Student: The target is a lipocalin family protein from Dyadobacter: MTKLLFALTIPLFLLACKKDSPKPDPTIQTIVGTWKHTAYEKNVNGVKTWAPIDVEPHYMTFRSDGLIVDSNGLPQCCAPKAYYVNGVLFEVQPKETVPVNDQCGLVDCISCDTWNIEQTENELIVTICQPHNLKSKYIRE

The starting minibinder is: MEEIRALAQMNQLDVRIKPSRLRRLAKKYGLTVEFEQIGDEVTELGLAPRVAFFKDKNGKTLYRVLFSAREND

Computed backbone of the complex, before any changes:
């Protein structure tokens, strides 16, 4: 008899202690995670080519809430307030206080309100500033 | 060299950096720096997309910084 009452209290305790992670918006669900910057586009004399990044790699992380963070978990400098993923707009609205990245005060950001992100399976093609229209290639880590 | 690494980790064309600042950082740490303009189009403010190559004494590239700058920044 007493063991049944104890078993009923355990499930209530587990439910109360569960940590809820925000479910990603369907628009960004497939880009959540960490991506390695592998190439940048050049457009010189009307010729477009890809140049590899062959030195210490740069990583970009999309959190489940869509905030773009660096390898320290701090907001990426000059990150947009919104971005398109395969033509669908997502607006970044973090539910918690966003930590400050002090290194961002070291640079000036060009006004790039929106990025364009084209995703295939394990590849992102990111266009940051118009009218440059130069692309960067990222591979899923 | 933490400053140069931090700029390389931003590694984005929407970051405006003066080339004179990058030259001073290279000199401060005993490196050379070389610039390449990677696009012919400029912004309304005259900013062109660029890459900086920070090299050691042997000419080995240690860092690559993507950024934007005017020709006379």
């Amino acid at each position: 008899m007493t063991k049944l009452l104890f078993a009923l209290t355990i499930p209530l305790f587990l439910l109360a202690c569960k940590k809820d992670s925000p479910k990603p918006d369907p628009t960004i669900q497939t880009i959540v995670g960490t991506w390695k910057h592998t190439a940048y586009e050049k457009n010189v004399n009307g010729v477009k080519t890809w140049a590899p990044i062959d030195v210490e790699p740069h990583y970009m992380t999309f959190r489940s809430d869509g905030l773009i963070v660096d390898s320290n978990g701090l907001p990426q400098c000059c990150a947009p307030k919104a971005y398109y993923v395969n033509g669908v707009l997502f607006e970044v609205q973090p539910k918690e206080t966003v930590p400050v990245n002090d290194q961002c005060g070291l640079v000036d950001c060009i006004s790039c309100d929106t990025w364009n992100i084209e995703q295939t399976e394990n590849e992102l093609i990111v266009t940051i500033c118009q009218p440059h229209n130069l692309k960067s290639k990222y591979i899923r880590e | 060299m933490e400053e140069i690494r931090a700029l390389a980790q931003m590694n984005q064309l929407d970051v405006r950096i003066k080339p004179s600042r990058l030259r001073r950082l290279a000199k401060k740490y005993g490196l050379t720096v070389e610039f390449e303009q990677i696009g012919d189009e400029v912004t309304e403010l005259g900013l062109a997309p660029r890459v900086a190559f920070f090299k050691d004494k042997n000419g080995k590239t240690l860092y690559r910084v993507l950024f934007s700058a005017r020709e006379n920044d």

Tutor: All structures and binding changes here come from computation, not measurement.

Student: The first step is L47H, at a loop leucine resting on the target's I110. I'm worried it might wreck binding. Should I be?

Tutor: No, it's predicted to leave binding alone. Histidine only grazes target I110 and H132, while binder T43 now meets I110, perhaps compensating. The parent sequence, our best so far, stays.

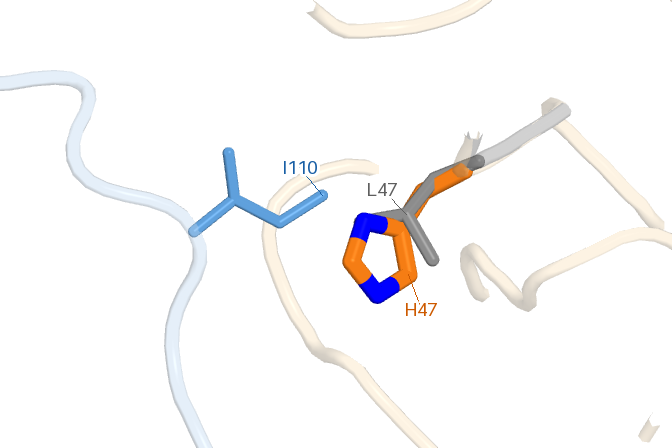
L47H beside target I110, with the old side chain gray, the new one orange and target residues blue. Each close-up shows one of several predicted models, with close polar atoms joined by dashes; the text goes by what most predictions agree on, which may be fewer bonds.

Student: S68, on strand 4, brushes target I110 and H132. Is S68A harmful or helpful?

Tutor: Neither, as modelled. Alanine still brushes I110, and the serine probably contributes little in this design. S68 stays.

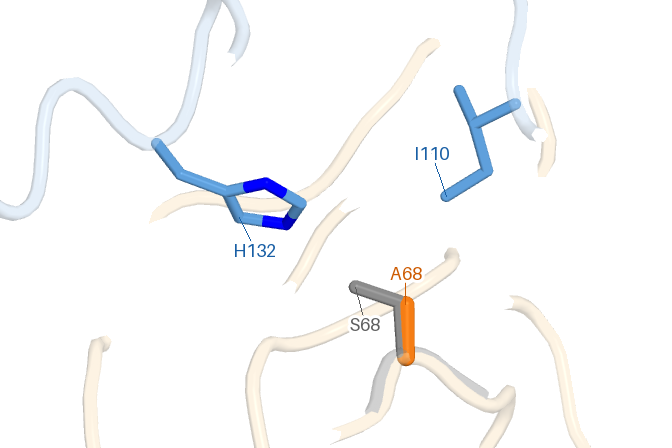
S68A near target I110 and H132.

Student: Loop residue N11 hydrogen-bonds to target H37 and leans on H58. Any binding penalty from N11G?

Tutor: None; it's a predicted bonus. Glycine hardly reaches either histidine, but binder Q9 gains a hydrogen bond to target P57's backbone, and binder Q12 trades its bond to target Q76 for contact with H58. Glycine's flexibility may let the loop settle better. N11G enters the parent sequence.

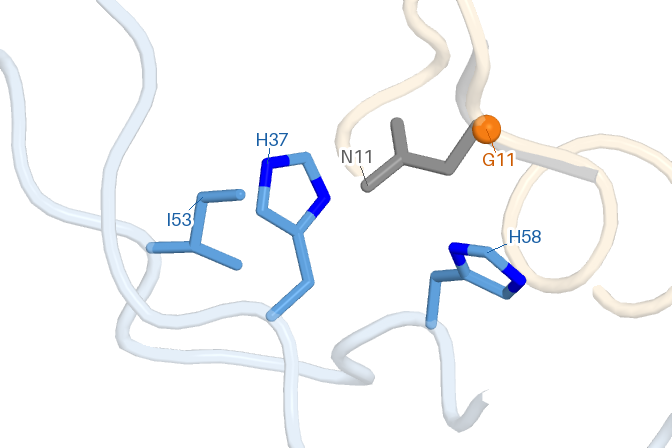
N11G with target H37, I53 and H58.

Student: R16, on strand 1, pairs backbones with target D108. Loop residue E41 skims target P131 and H132, and binder S68 now hydrogen-bonds to that histidine. Say whether R16Y/E41T/S68T raises binding.

Tutor: It doesn't; predicted binding is flat. Y16 and T68 keep those bonds and both lean on target I110, while T41 has no lasting contact. Binder D40 loses its hold on target N43 and V44, possibly offsetting the gains. None is kept.

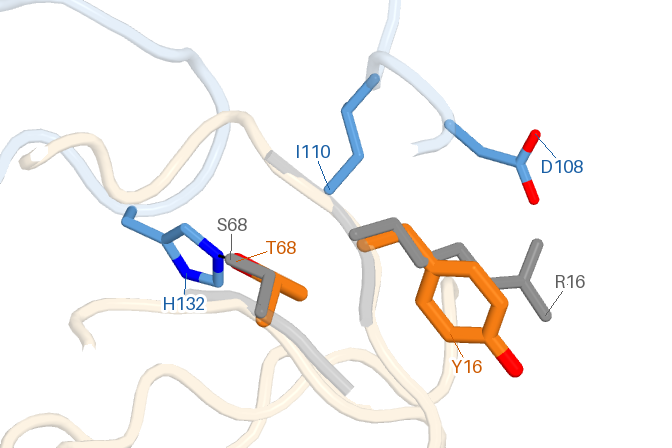
R16Y and S68T with target D108, I110 and H132.

Student: R21, on helix 2, lies against target L106 and hydrogen-bonds to its backbone. Should I worry about R21K?

Tutor: No, computed binding holds steady. Lysine loses the packing but still donates the bond, and binder L7 now meets L106, which may cover the loss. R21 stays.

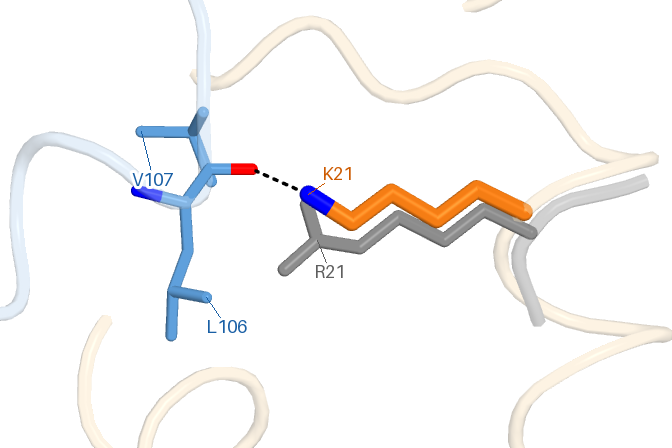
R21K near target L106 and V107.

Student: Q9, on helix 1, bonds to target P57, and binder R21 to target L106. Loop residue G39 skims target N43, V44 and L134. Is Q9T/R21V/G39S harmful or helpful?

Tutor: Harmful, the prediction says, so the edits are dropped. T9 and V21 lose both bonds to the target's backbone, probably for lack of reach, and S39 adds little. No single edit can be blamed.

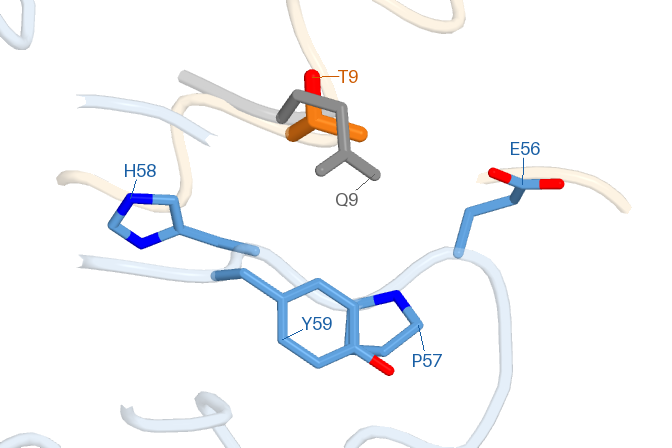
Q9T with target E56, P57, H58 and Y59.

Student: L7, on helix 1, grazes target V107, and E36, on strand 2, forms a salt bridge with target K42. Loop residue I38 nestles against target Y40, K42 and L134 and pairs backbones with N43. Any penalty from L7I/E36I/I38D?

Tutor: Yes, a large predicted penalty, and the binder shifts position. I7 reaches target L106, but I36 loses touch. D38 bonds to Y40 and takes over the K42 bridge, yet gives up L134 and N43. A charge probably suits this largely nonpolar patch poorly, though the edits aren't separated. All are discarded.

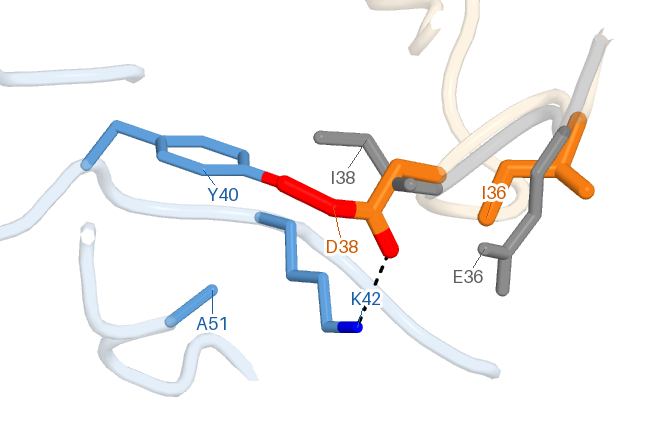
I38D and E36I near target Y40, K42 and A51, with the old binder overlaid on the new pose.

Student: Back to binder R16, paired with target D108. Say whether R16D raises binding.

Tutor: It doesn't; modelled binding is flat, so R16 stays. Pairing and packing both survive the charge reversal, suggesting that the backbone matters most here.

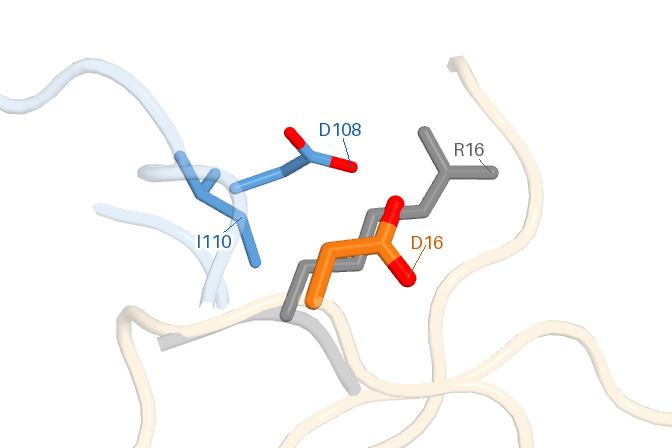
R16D beside target D108 and I110.

Student: M10, on helix 1, sits against target C77, Q103, L106 and V107. Loop residue D14 pairs backbones with target I110 and touches I128. P49, on strand 3, rests on target H132 and L134. Should I fear that M10R/D14E/P49D wrecks binding?

Tutor: Yes, binding is predicted to worsen sharply. E14 keeps its partners, but R10 loses L106 and V107, and D49 loses H132. Replacing nonpolar contacts with charged groups is the likely cost, though each edit's share is unknown. The parent sequence stands.

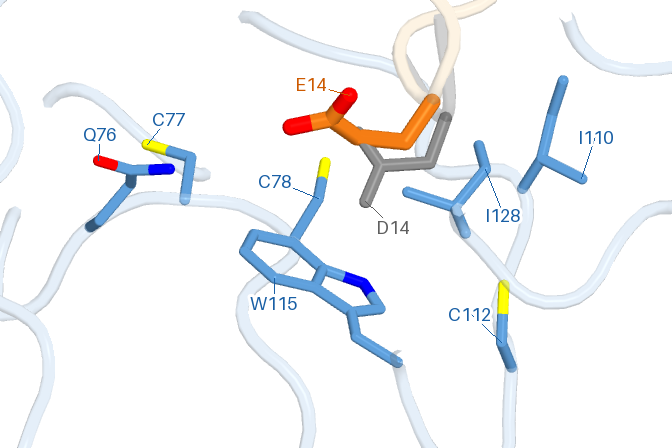
D14E among target C78, I110, I128 and their neighbours.

Student: Binder R16 pairs with target D108, binder G39 makes only glancing contacts, and F53, on strand 3, grazes target Y40. Is R16N/G39Q/F53R harmful or helpful?

Tutor: Harmful, as computed, so none is kept. N16 holds the pairing, Q39 meets target H132 and L134, and R53 hydrogen-bonds to Y40. These contacts don't explain the decline.

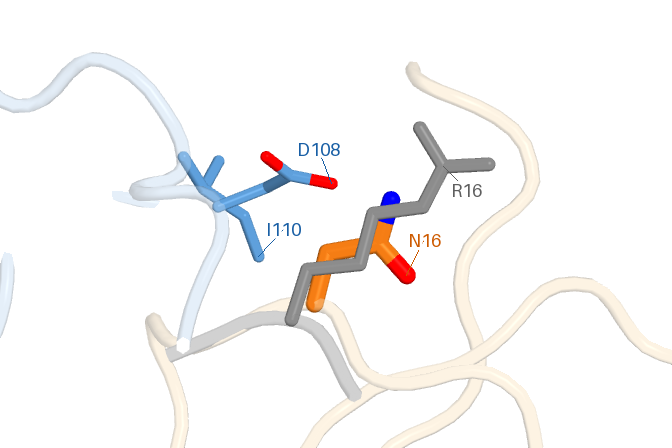
R16N beside target D108 and I110.

Student: Binder S68 hydrogen-bonds to target H132. Any penalty from S68G?

Tutor: Yes, a predicted penalty, so serine stays. The bond disappears, and binder P49 also slips off H132. That bond may matter: threonine preserves it, and the harmless alanine edit comes in a design that lacks it anyway. Glycine may also loosen the strand.

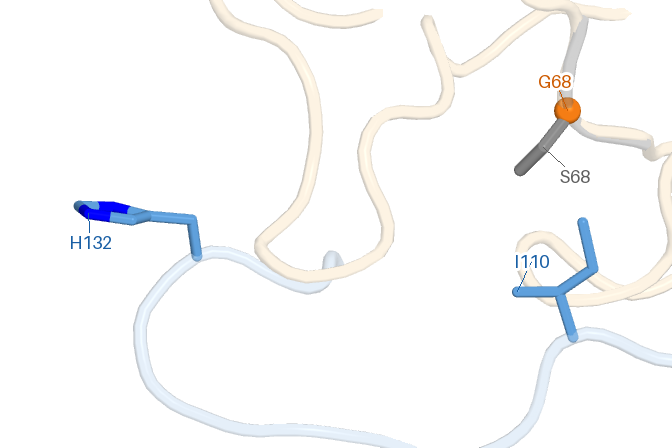
S68G near target I110 and H132.

Student: Binder L47 touches target I110, binder P49 touches target H132 and L134, and L66, on strand 4, lies on target Y40. Say whether L47M/P49A/L66Y raises binding.

Tutor: It doesn't; it lowers predicted binding greatly. M47 and Y66 keep their partners, while A49 gains a backbone bond to H132 but loses L134. Binder contacts with target E56, P57 and H58 also go. Losing proline's rigidity or adding tyrosine's bulk could be responsible. All are dropped.

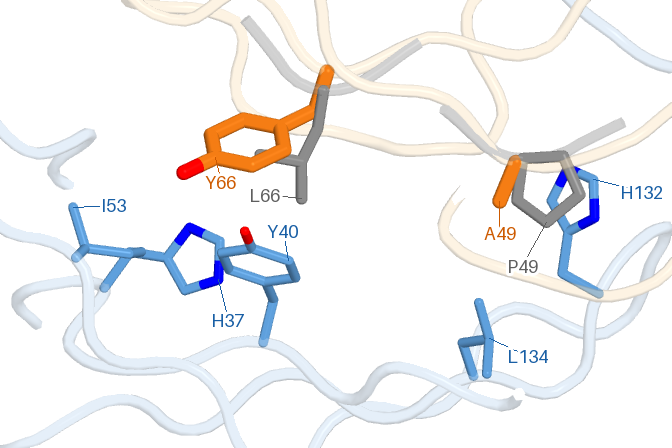
P49A and L66Y with target H37, Y40, I53, H132 and L134.

Student: Binder Q9 and D14 bond to target P57 and I110 respectively, and L62, on strand 4, skims target V55 and E56. I'm worried about Q9N/D14N/L62K. Should I be?

Tutor: No, it's expected to leave binding alone. N14 adds a hydrogen bond to target C78's backbone and contacts with C112 and C129. N9 loses its bond, and K62 remains peripheral. Gain and loss may cancel, and the parent sequence is unchanged.

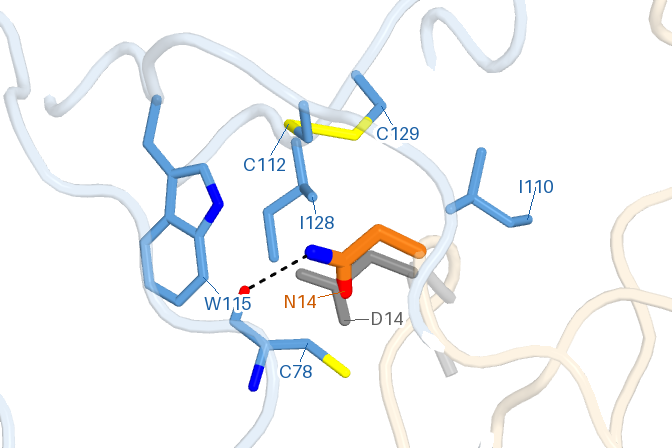
D14N among target C78, I110, C112, W115, I128 and C129.

Student: Y63, on strand 4, leans on target E56. Is Y63F harmful or helpful?

Tutor: Neither, by prediction. Phenylalanine makes the same contact, so the hydroxyl looks dispensable. Y63 stays.

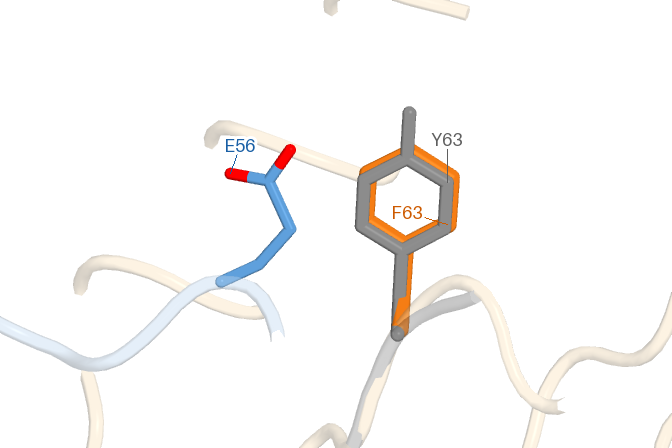
Y63F beside target E56.

Student: Binder D14 meets target I110 and I128, while R50, on strand 3, has no stable target contact. R64, on strand 4, bonds to target P52's backbone and forms a salt bridge with D54. Any penalty from D14N/R50W/R64L?

Tutor: None; it's a computed bonus, and all three enter the parent sequence. N14 again bonds to target C78's backbone, plausibly because its amide can donate a hydrogen where aspartate cannot. L64 exchanges its polar contacts for packing against target Y40, and W50 stays off the target. D14N also appears in a neutral step, so the credit belongs to the set.

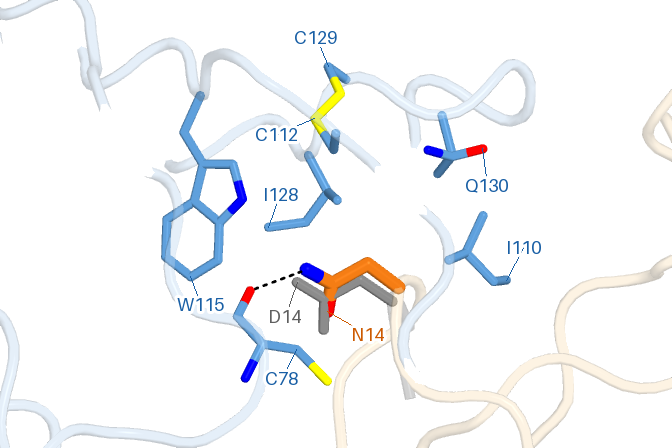
D14N with target C78, I110, I128 and nearby residues.

Student: V51, on strand 3, touches target Y40. Say whether V51F raises binding.

Tutor: It doesn't; it lowers modelled binding. Phenylalanine reaches target K42 and A51 as well, but binder L64 loses Y40. The larger ring may crowd an already filled patch. Valine stays.

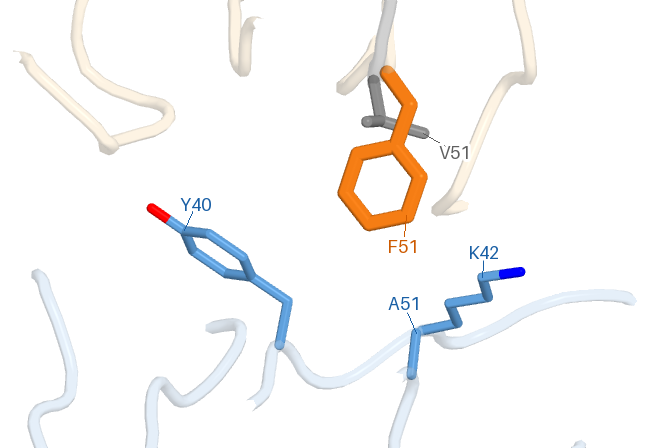
V51F with target Y40, K42 and A51.

Student: V15, on strand 1, sits against target C78 and V107. Might V15I wreck binding?

Tutor: No, predicted binding is about the same. Isoleucine keeps both partners, so the extra carbon seems tolerated. The binder's first helix gains contacts with target Q103 and L106, without evident benefit. V15 stays.

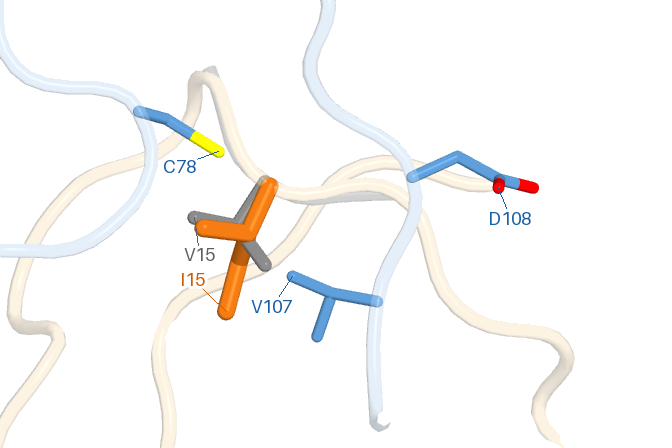
V15I with target C78, V107 and D108.

Student: Which design is best overall?

Tutor: The one carrying N11G/D14N/R50W/R64L. It is predicted to bind better than the start, with a confidently modelled interface: MEEIRALAQMGQLNVRIKPSRLRRLAKKYGLTVEFEQIGDEVTELGLAPWVAFFKDKNGKTLYLVLFSAREND

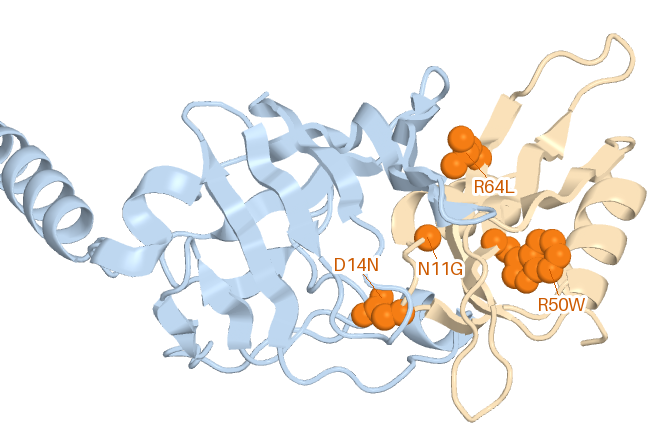
The final complex, with the target pale blue, the binder pale orange and side chains that differ from the start as orange spheres.

Student: So what does this target want from a binder?

Tutor: The predictions favor nonpolar side chains on its nonpolar patches. Binder M10 and V15 flank target V107, binder I38 and P49 meet target L134, and moderately sized V51, L64 and L66 on the binder gather around target Y40.

They also favor backbone pairing, from binder positions 14 and 16 to target I110 and D108, and from 38 and 40 to target N43. Position 16 accepts varied side chains, while asparagine at 14 offers an extra bond. Elsewhere on the binder, they favor glycine at 11, a long hydrogen-bond donor at 21 and a small hydroxyl side chain at 68.

They disfavor phenylalanine at 51 and glycine at 68. The steepest predicted losses come from combined edits that put charges at 10, 38 or 49 or remove P49, so those changes look best avoided, though their individual costs remain uncertain.